Our starting design is an antibody Fv, modelled with loops from both chains resting against a largely helical surface of a DUF309 domain-containing protein from Bacillales.

The target: MQERYPEQYLQFLKKFNQREFYDCHDLLEDIWMEQKTNKFLQGLLQMAVGLYHLECGNIKGARWMFTNAHKYLRAYSPQYWDLSVDEVLSYLEKCLQALPSSEKIPYDEVEKLDFPYQTFQLITEGNTDEGQ

The starting design: VH: QVQLVQSGAEVKKPGSSVKVSCKASGGSSDFDSIHWVRQAPGQGLEWMGGIETFLNVTDYNQRFKGRVTITADESTSTAYMELSSLRSEDTAVYYCAREDEDLDLDGALDYWGQGTLVTVSS VL: DIVMTQTPLSLSVTPGQPASISCRSSQSIKSFFFGSYLHWYLQKPGQSPQLLIYFESERYSGVPDRFSGSGSGTDFTLKISRVEAEDVGVYYCMQDFMFSYTFGQGTKLEIK

Structure prediction before any mutation:
Amino acid sequence: MQERYPEQYLQFLKKFNQREFYDCHDLLEDIWMEQKTNKFLQGLLQMAVGLYHLECGNIKGARWMFTNAHKYLRAYSPQYWDLSVDEVLSYLEKCLQALPSSEKIPYDEVEKLDFPYQTFQLITEGNTDEGQ
Amino acid sequence: QVQLVQSGAEVKKPGSSVKVSCKASGGSSDFDSIHWVRQAPGQGLEWMGGIETFLNVTDYNQRFKGRVTITADESTSTAYMELSSLRSEDTAVYYCAREDEDLDLDGALDYWGQGTLVTVSS
Amino acid sequence: DIVMTQTPLSLSVTPGQPASISCRSSQSIKSFFFGSYLHWYLQKPGQSPQLLIYFESERYSGVPDRFSGSGSGTDFTLKISRVEAEDVGVYYCMQDFMFSYTFGQGTKLEIK
Repeated sequence: MQERYPEQYLQFLKKFNQREFYDCHDLLEDIWMEQKTNKFLQGLLQMAVGLYHLECGNIKGARWMFTNAHKYLRAYSPQYWDLSVDEVLSYLEKCLQALPSSEKIPYDEVEKLDFPYQTFQLITEGNTDEGQ
Repeated sequence: QVQLVQSGAEVKKPGSSVKVSCKASGGSSDFDSIHWVRQAPGQGLEWMGGIETFLNVTDYNQRFKGRVTITADESTSTAYMELSSLRSEDTAVYYCAREDEDLDLDGALDYWGQGTLVTVSS
Repeated sequence: DIVMTQTPLSLSVTPGQPASISCRSSQSIKSFFFGSYLHWYLQKPGQSPQLLIYFESERYSGVPDRFSGSGSGTDFTLKISRVEAEDVGVYYCMQDFMFSYTFGQGTKLEIK
């Protein structure tokens, strides 16, 4: 029997793929507050928050969030809620490798980073949900 | 049931280095994040740095100006802290501590080693 | 750097009476979804520190309910409703906002 996941999860993925990371945390925070034991949602939330901190020039905060996101998501490898968790883990590793060594950088220097942004699509049996 | 067991006390001369070990044992073969905190005689606690052991991600207190190196060996469940260019003010008890296993508590240190006294004297 | 300032640095309490310890951060340590990254530790004489309170107000497993924490983004308080002899030691607040760990100076609690 196929399990359902919250509509906010789908909205999170849409906002994440649009690089609207502040909105991502609002969407998942509501679900996570009702399901605080759900480490999968916590990991996804921390990934988005990490990217938001990067955009604010807070490199130490981004590193912290990516590291913890990876830690939580490892338990859901290789796939959970139709998402390739292995793909997300690989992305988090790329993010960690791409971070500058400093703790903070000026906002105008953030835009000069060639930071690896990535999108994620759900895996569906026989159908790929690529609708927008 | 997790225990953190540290290496024994050391006496060092100024300018030398010390390497303190912290072995996790008991109910778990995994350790995620290990932090090092020191306490000079009669003084408070001071964070030195930490390591996330799976990704080998480290972070350090800048106050030590690159004198601290933290490493981990997952095959032995052991973390290490090396402090170089020792000075008399580095005389302290050095603790390792672990973040809560459930990780909802990011940064809260729930298990502490017994401490390792390092004495720096000429 | 985030500086944590504890007051008082020492206090002496008659058994059974309340105690209150303040901790103030030099800037907000509130995060998106965990509240404040503020934790309280007790170091009993001759022992390693032990966790009492995490995320400002959550009691760690096994900590008696006479211990409570409260606060805001910069001002935090640890309260002991009725001090017992086993509560003797040095109390530290700690922040870990954005993996930047600092402790307060400590508050020594003694029994009168």

Every structure and outcome here comes from computer prediction, and nothing is measured. Binder residues carry H: or L: for the heavy or light chain, numbered sequentially along each. Residues without a prefix belong to the target.

The heavy chain brings acids to the target's basic residues: H:Glu52 pairs with Arg74, H:Glu99 with Lys71, and H:Asp59 with Lys60, although it also lies near the like-charged Glu103. H:Phe54 and H:Leu55 rest against His70. The light chain offers hydrophobic side chains, with its CDR-L1 phenylalanines around His25, Trp32 and Val49, and CDR-L3 against His53, Gly61 and Trp64. This design is our first template, meaning the best so far, on which each step builds.

We begin with H:E99W and L:M98H, which together are predicted to weaken binding. In the template, the CDR-H3 glutamate forms a salt bridge with Lys71, and the CDR-L3 methionine lies against His53 and Gly61. Tryptophan cannot supply that charge, and histidine is more polar and less flexible than methionine. The variant cannot be placed reliably, so either could be responsible. We keep the template.

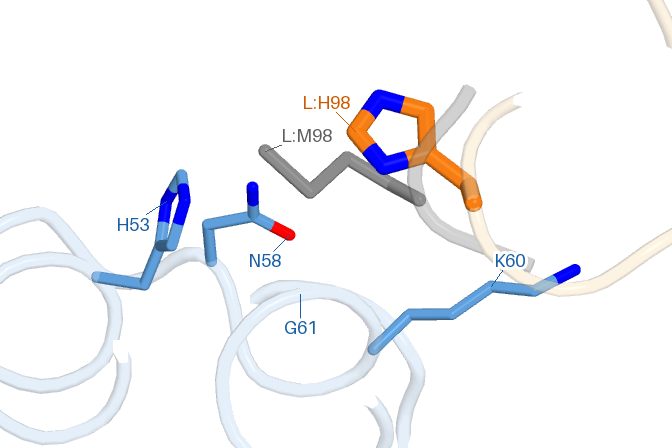
L:M98H beside His53, Asn58, Lys60 and Gly61, with the old side chain gray, the new one orange and target residues blue. In every panel, a dashed line is a polar contact in that particular model; the text follows the consensus of the predictions, so the two can differ.

With H:E52W and H:L103K, the modelled interface is about as good as before, and the template stays. In CDR-H2, tryptophan keeps the contact with Thr67 but gives up the salt bridge to Arg74. In CDR-H3, lysine only grazes Tyr72, where leucine packed. The binder shifts: H:Asp32 takes over Arg74, L:Phe97 and L:Met98 reach Trp64, and L:Phe34 leaves Trp32. These gains and losses plausibly cancel.

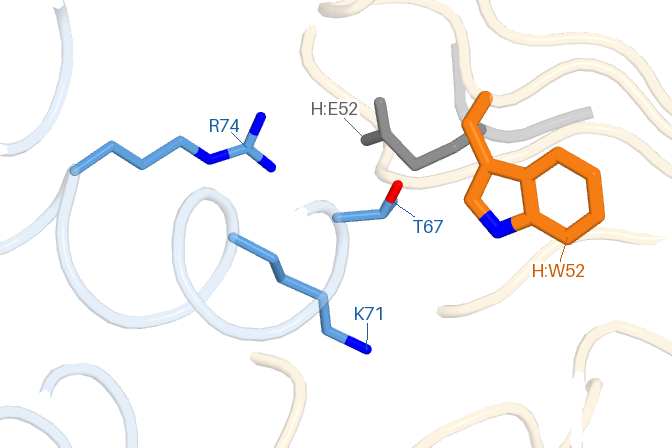
H:E52W with Thr67, Lys71 and Arg74.

Next come H:D102S and H:D106I, both in CDR-H3, and we expect a weaker binder. H:Asp102 merely brushes Lys39, whereas H:Asp106 hydrogen-bonds to Tyr72, something an isoleucine side chain cannot do. Removing acids from a loop near target lysines may also cost attraction, though there is no dependable pose in which to check.

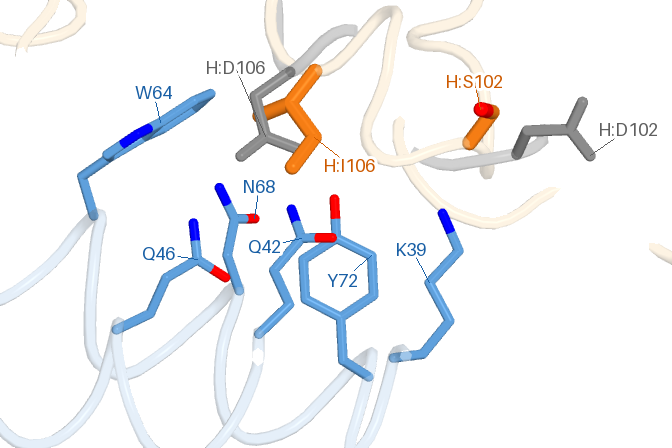
H:D106I and H:D102S laid onto the template's pose, near Lys39, Gln42 and Tyr72.

Combining H:D32E, H:E52Q and L:M98H makes the modelled interface deteriorate. The first lengthens a CDR-H1 side chain resting on Lys71, the second neutralizes the partner of Arg74, and the third again puts a polar ring where methionine meets His53 and Gly61. The new contacts are uncertain, and we cannot separate these effects.

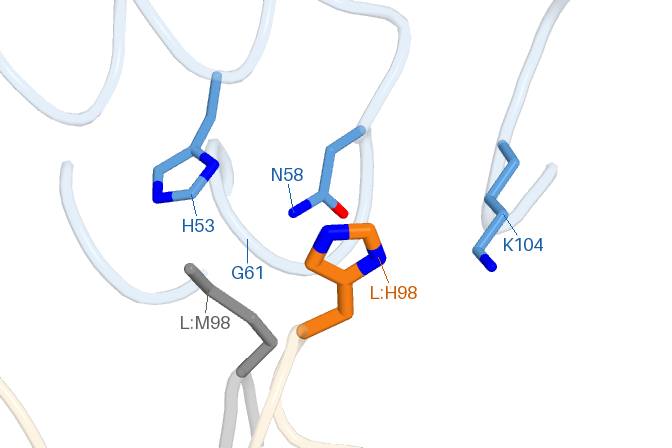
L:M98H among His53, Asn58, Gly61 and Lys104.

The pair H:L103P and L:F97Y is predicted to strengthen binding. Proline keeps leucine's contact with Tyr72 and adds Lys39, and its ring may steady CDR-H3 by restricting the backbone. In CDR-L3, neither the phenylalanine nor the tyrosine touches the target consistently, while elsewhere L:Phe32 loses Val49. The contacts point toward the proline, but the replacements arrive together, and both enter the template.

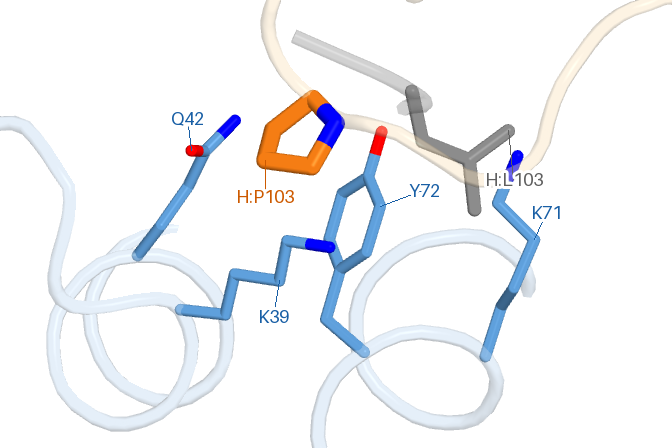
H:L103P with Lys39, Gln42, Lys71 and Tyr72.

Now L:M98G and L:S100T, which are expected to give a much weaker binder. The methionine here lies across His53, Asn58 and Gly61, while the serine scarcely reaches Lys60. No trustworthy pose emerges. Glycine has no side chain to fill the methionine's space, so lost packing seems the likelier cause.

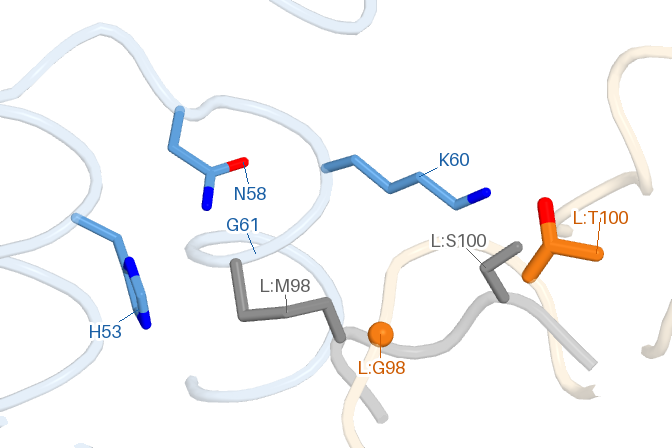
L:M98G and L:S100T beside His53, Asn58, Lys60 and Gly61.

With H:F54Y, H:D100G and H:E101P, the modelled interface improves. Tyrosine preserves the aromatic packing against His70 and Arg74. Glycine, like the aspartate before it, only skims Lys71, and proline touches that lysine less than glutamate did. The gains appear at L:Phe32, which adds a backbone hydrogen bond to His25 and packing against Tyr52. Perhaps a reshaped CDR-H3 lets the light chain settle differently, since the local contacts do not explain the result. All three are carried forward.

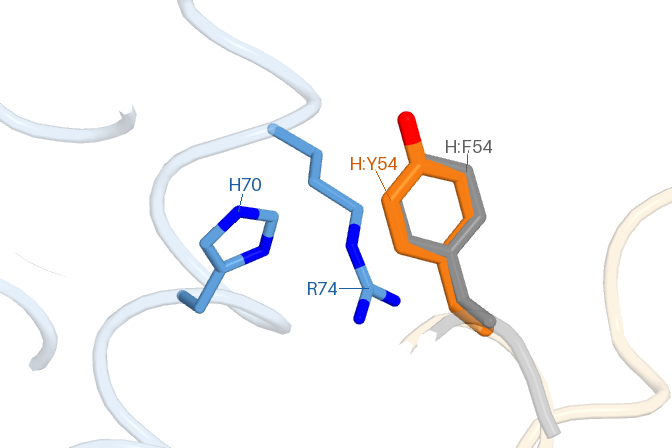
H:F54Y against His70 and Arg74.

The next step joins H:D104Y, L:M98Y and L:Y101R, and is predicted to weaken binding sharply. H:Asp104 forms a salt bridge with Lys39, which tyrosine cannot retain. A bulky ring also replaces the methionine against His53 and Asn58, and arginine brings positive charge to a position at the edge of Trp64. Any of these might hurt, and the variant finds no convincing placement.

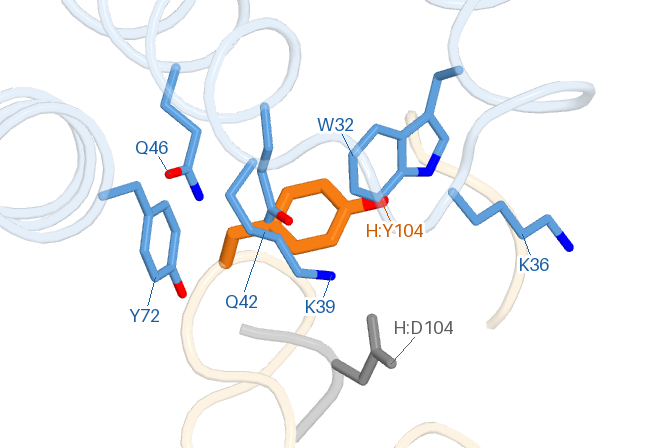
H:D104Y laid onto the template's pose, near Trp32, Lys36 and Lys39.

Under H:D106T and L:M98G, the modelled interface deteriorates greatly. Threonine replaces the aspartate that hydrogen-bonds to Tyr72, and glycine removes the packing against His53 and Asn58. We cannot read new contacts from so uncertain a model, but L:M98G has appeared in a large loss before, which makes it the stronger suspect.

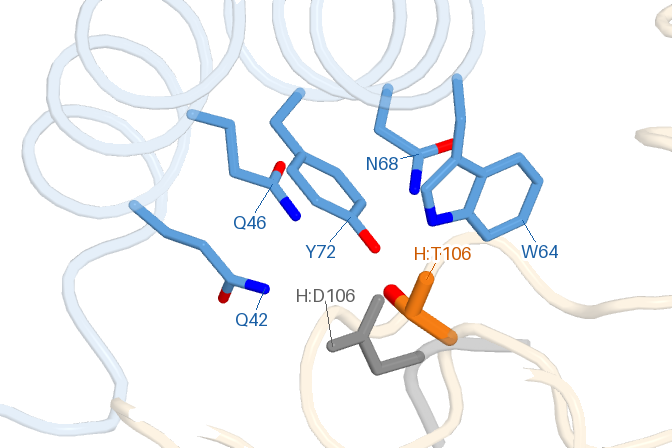
H:D106T superimposed on the template's pose, with Gln42, Asn68 and Tyr72.

H:G100F with L:F99Y is expected to make a far weaker binder, with no well-defined pose. The glycine barely meets Lys71, yet phenylalanine there could crowd the loop or disfavor its backbone shape. L:Phe99 rests on Trp64, where an added hydroxyl might be buried without a partner. Both explanations remain inferences.

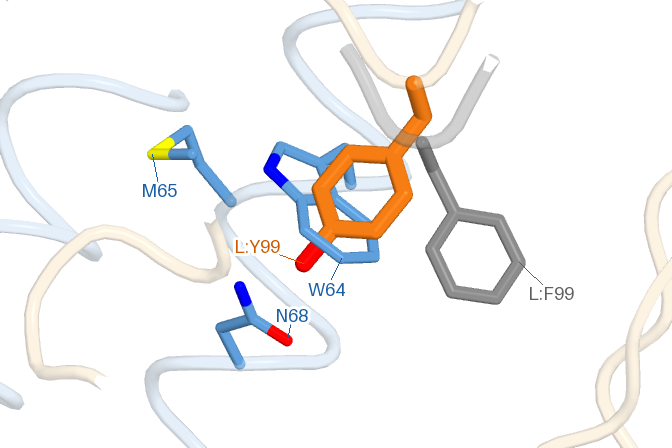
L:F99Y laid onto the template's pose, beside Trp64, Met65 and Asn68.

Taking H:D106I, L:M98Q and L:S100H together is predicted to weaken binding severely. In the template, the aspartate hydrogen-bonds to Tyr72, the methionine covers His53 and Asn58, and the serine now hydrogen-bonds to Lys60. Glutamine has roughly methionine's length but is polar, and histidine is much larger than serine. All these contacts are at risk, although the variant's position is unresolved.

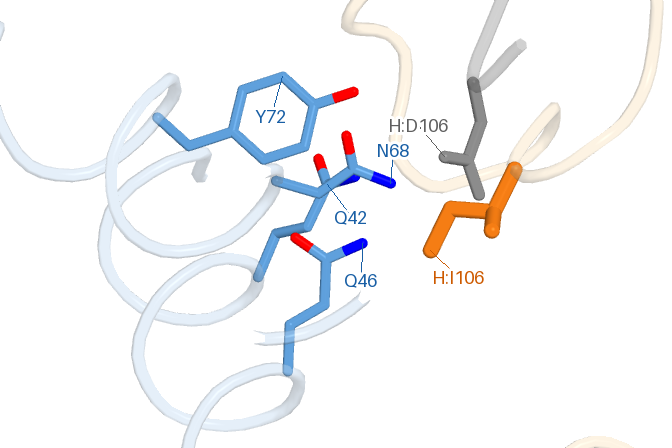
H:D106I among Gln42, Gln46, Asn68 and Tyr72.

We turn to H:G100M and L:F34R, and the modelled interface deteriorates. Methionine finds no lasting contact where glycine skimmed Lys71. In CDR-L1, arginine trades packing against Leu45 and Gln46 for a salt bridge with Glu29, and the binder moves. H:Glu52 switches from Arg74 to Lys71, and H:Tyr54 gains a hydrogen bond to His70 and contact with Lys71. However, H:Leu55 leaves His70 and H:Gln62 loses its hydrogen bond to Glu103. The rearrangement apparently costs more than it returns.

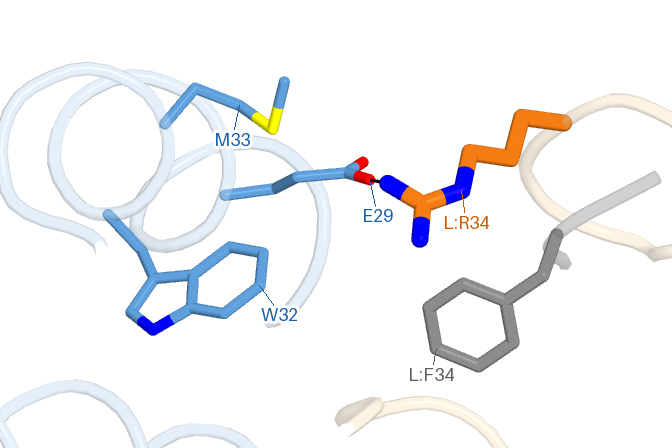
L:F34R near Glu29, Trp32 and Met33, with the old binder laid onto the new pose.

Pairing H:D106T with L:F34R is predicted to strengthen binding. Threonine hydrogen-bonds to Lys71 in place of aspartate's bond to Tyr72, and the backbone of H:Pro103 picks up Tyr72. Arginine gives up Leu45 and Gln46, this time without a stable partner. Meanwhile H:Leu55 reaches Leu96 and L:Phe33 makes a backbone hydrogen bond to Trp32, though L:Phe32 loses its bond to His25 and its contact with Tyr52. Both replacements join the template. Each appeared earlier in a losing combination, so we should be wary of judging a replacement by its company.

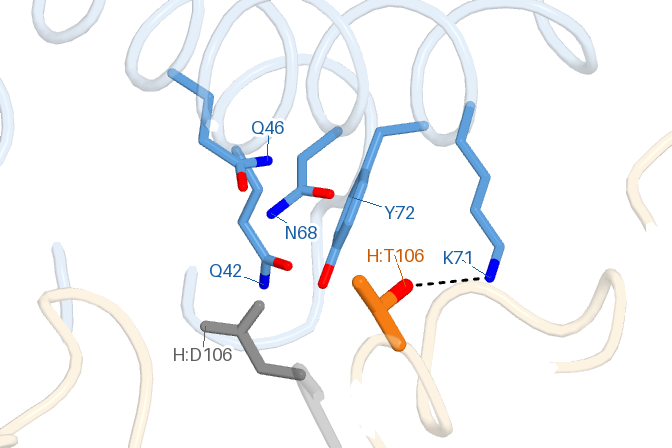
H:D106T with Gln42, Gln46, Asn68, Lys71 and Tyr72.

From H:F31Y and H:T58I we expect a stronger binder. In CDR-H1, tyrosine settles against Arg74, where phenylalanine had no persistent contact, and an aromatic ring suits arginine's flat, charged end. In CDR-H2, isoleucine drops threonine's faint contact with Arg63. Elsewhere, the backbone bond from L:Phe33 to Trp32 disappears. The tyrosine offers the more visible explanation, but it is not tested alone, and we keep both.

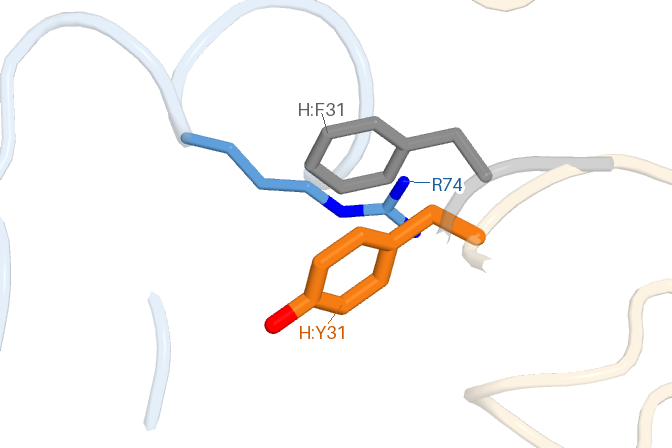
H:F31Y beside Arg74.

With H:P101K and L:F32N, the modelled interface deteriorates markedly, leaving no reliable pose. The proline only brushes Lys71, but lysine would loosen the loop and put like charges near each other. Asparagine, small and polar, is unlikely to cover His25 and Val49 as phenylalanine does.

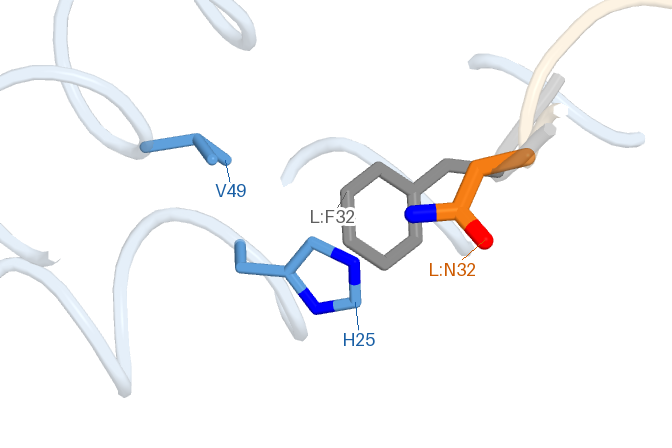
L:F32N with His25 and Val49.

L:F32I together with L:M98G is predicted to weaken binding greatly. Isoleucine stays hydrophobic but lacks the flat ring that meets His25 and Val49. Glycine removes a side chain that now spans His53, Gly61 and Trp64. With that second change present and the placement uncertain, we cannot tell whether isoleucine alone would be tolerated.

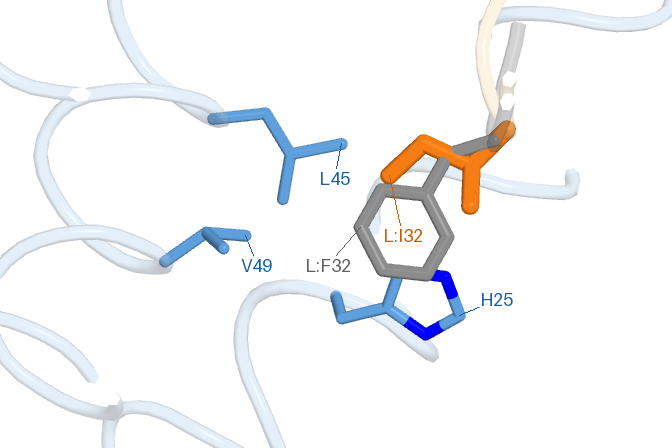
L:F32I overlaid on the template's pose, near His25, Leu45 and Val49.

The combination of L:R34G and L:M98G is expected to be a much weaker binder, and it too cannot be positioned with confidence. The arginine makes only glancing contact with Trp32 and Tyr72, so losing methionine's packing against His53, Gly61 and Trp64 is the likelier cause, although the glycines could also loosen both loops.

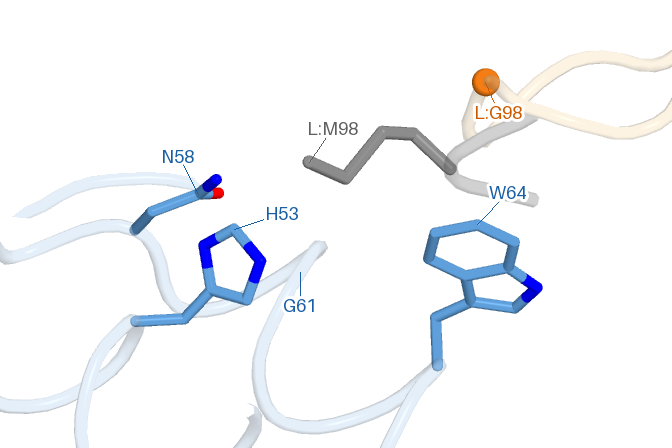
L:M98G laid onto the template's pose, among His53, Asn58, Gly61 and Trp64.

The best design overall therefore carries H:F31Y, H:F54Y, H:T58I, H:D100G, H:E101P, H:L103P, H:D106T, L:F34R and L:F97Y. It is predicted to bind far more strongly than the start, with moderate confidence in the modelled interface.

Its sequence: VH: QVQLVQSGAEVKKPGSSVKVSCKASGGSSDYDSIHWVRQAPGQGLEWMGGIETYLNVIDYNQRFKGRVTITADESTSTAYMELSSLRSEDTAVYYCAREGPDPDLTGALDYWGQGTLVTVSS VL: DIVMTQTPLSLSVTPGQPASISCRSSQSIKSFFRGSYLHWYLQKPGQSPQLLIYFESERYSGVPDRFSGSGSGTDFTLKISRVEAEDVGVYYCMQDYMFSYTFGQGTKLEIK

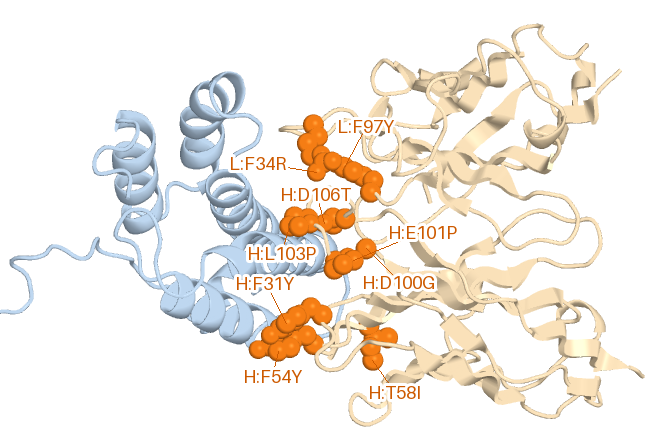
The final complex, with the target pale blue, the binder pale orange and side chains that differ from the start as orange spheres.

So what does this target want? The predictions favor acids placed directly against its basic residues: H:Glu52 at Arg74, H:Asp59 at Lys60, H:Glu99 at Lys71 and H:Asp104 at Lys39. Other CDR-H3 acids can go, and the favored loop has H:Gly100, H:Pro101 and H:Pro103, with a small polar residue at H:106. Nearby, H:Tyr31 and H:Tyr54 supply rings for Arg74 and His70, while aliphatic H:Leu55 and H:Val57 meet Leu96.

On the light chain, the predictions favor hydrophobic cover: L:Phe32 on His25 and Val49, L:Phe33 on Trp32 and Leu45, and the aromatics L:Tyr37, L:Tyr97 and L:Phe99 around Trp64. They also favor keeping the flexible L:Met98 against His53 and Gly61, since every variant replacing it fares worse. Other changes to avoid are bulk at H:100, isoleucine at H:106, removing the ring at L:32, and losing the charge at H:99 or H:104. Each of these cautions comes from combined replacements, so each remains an inference.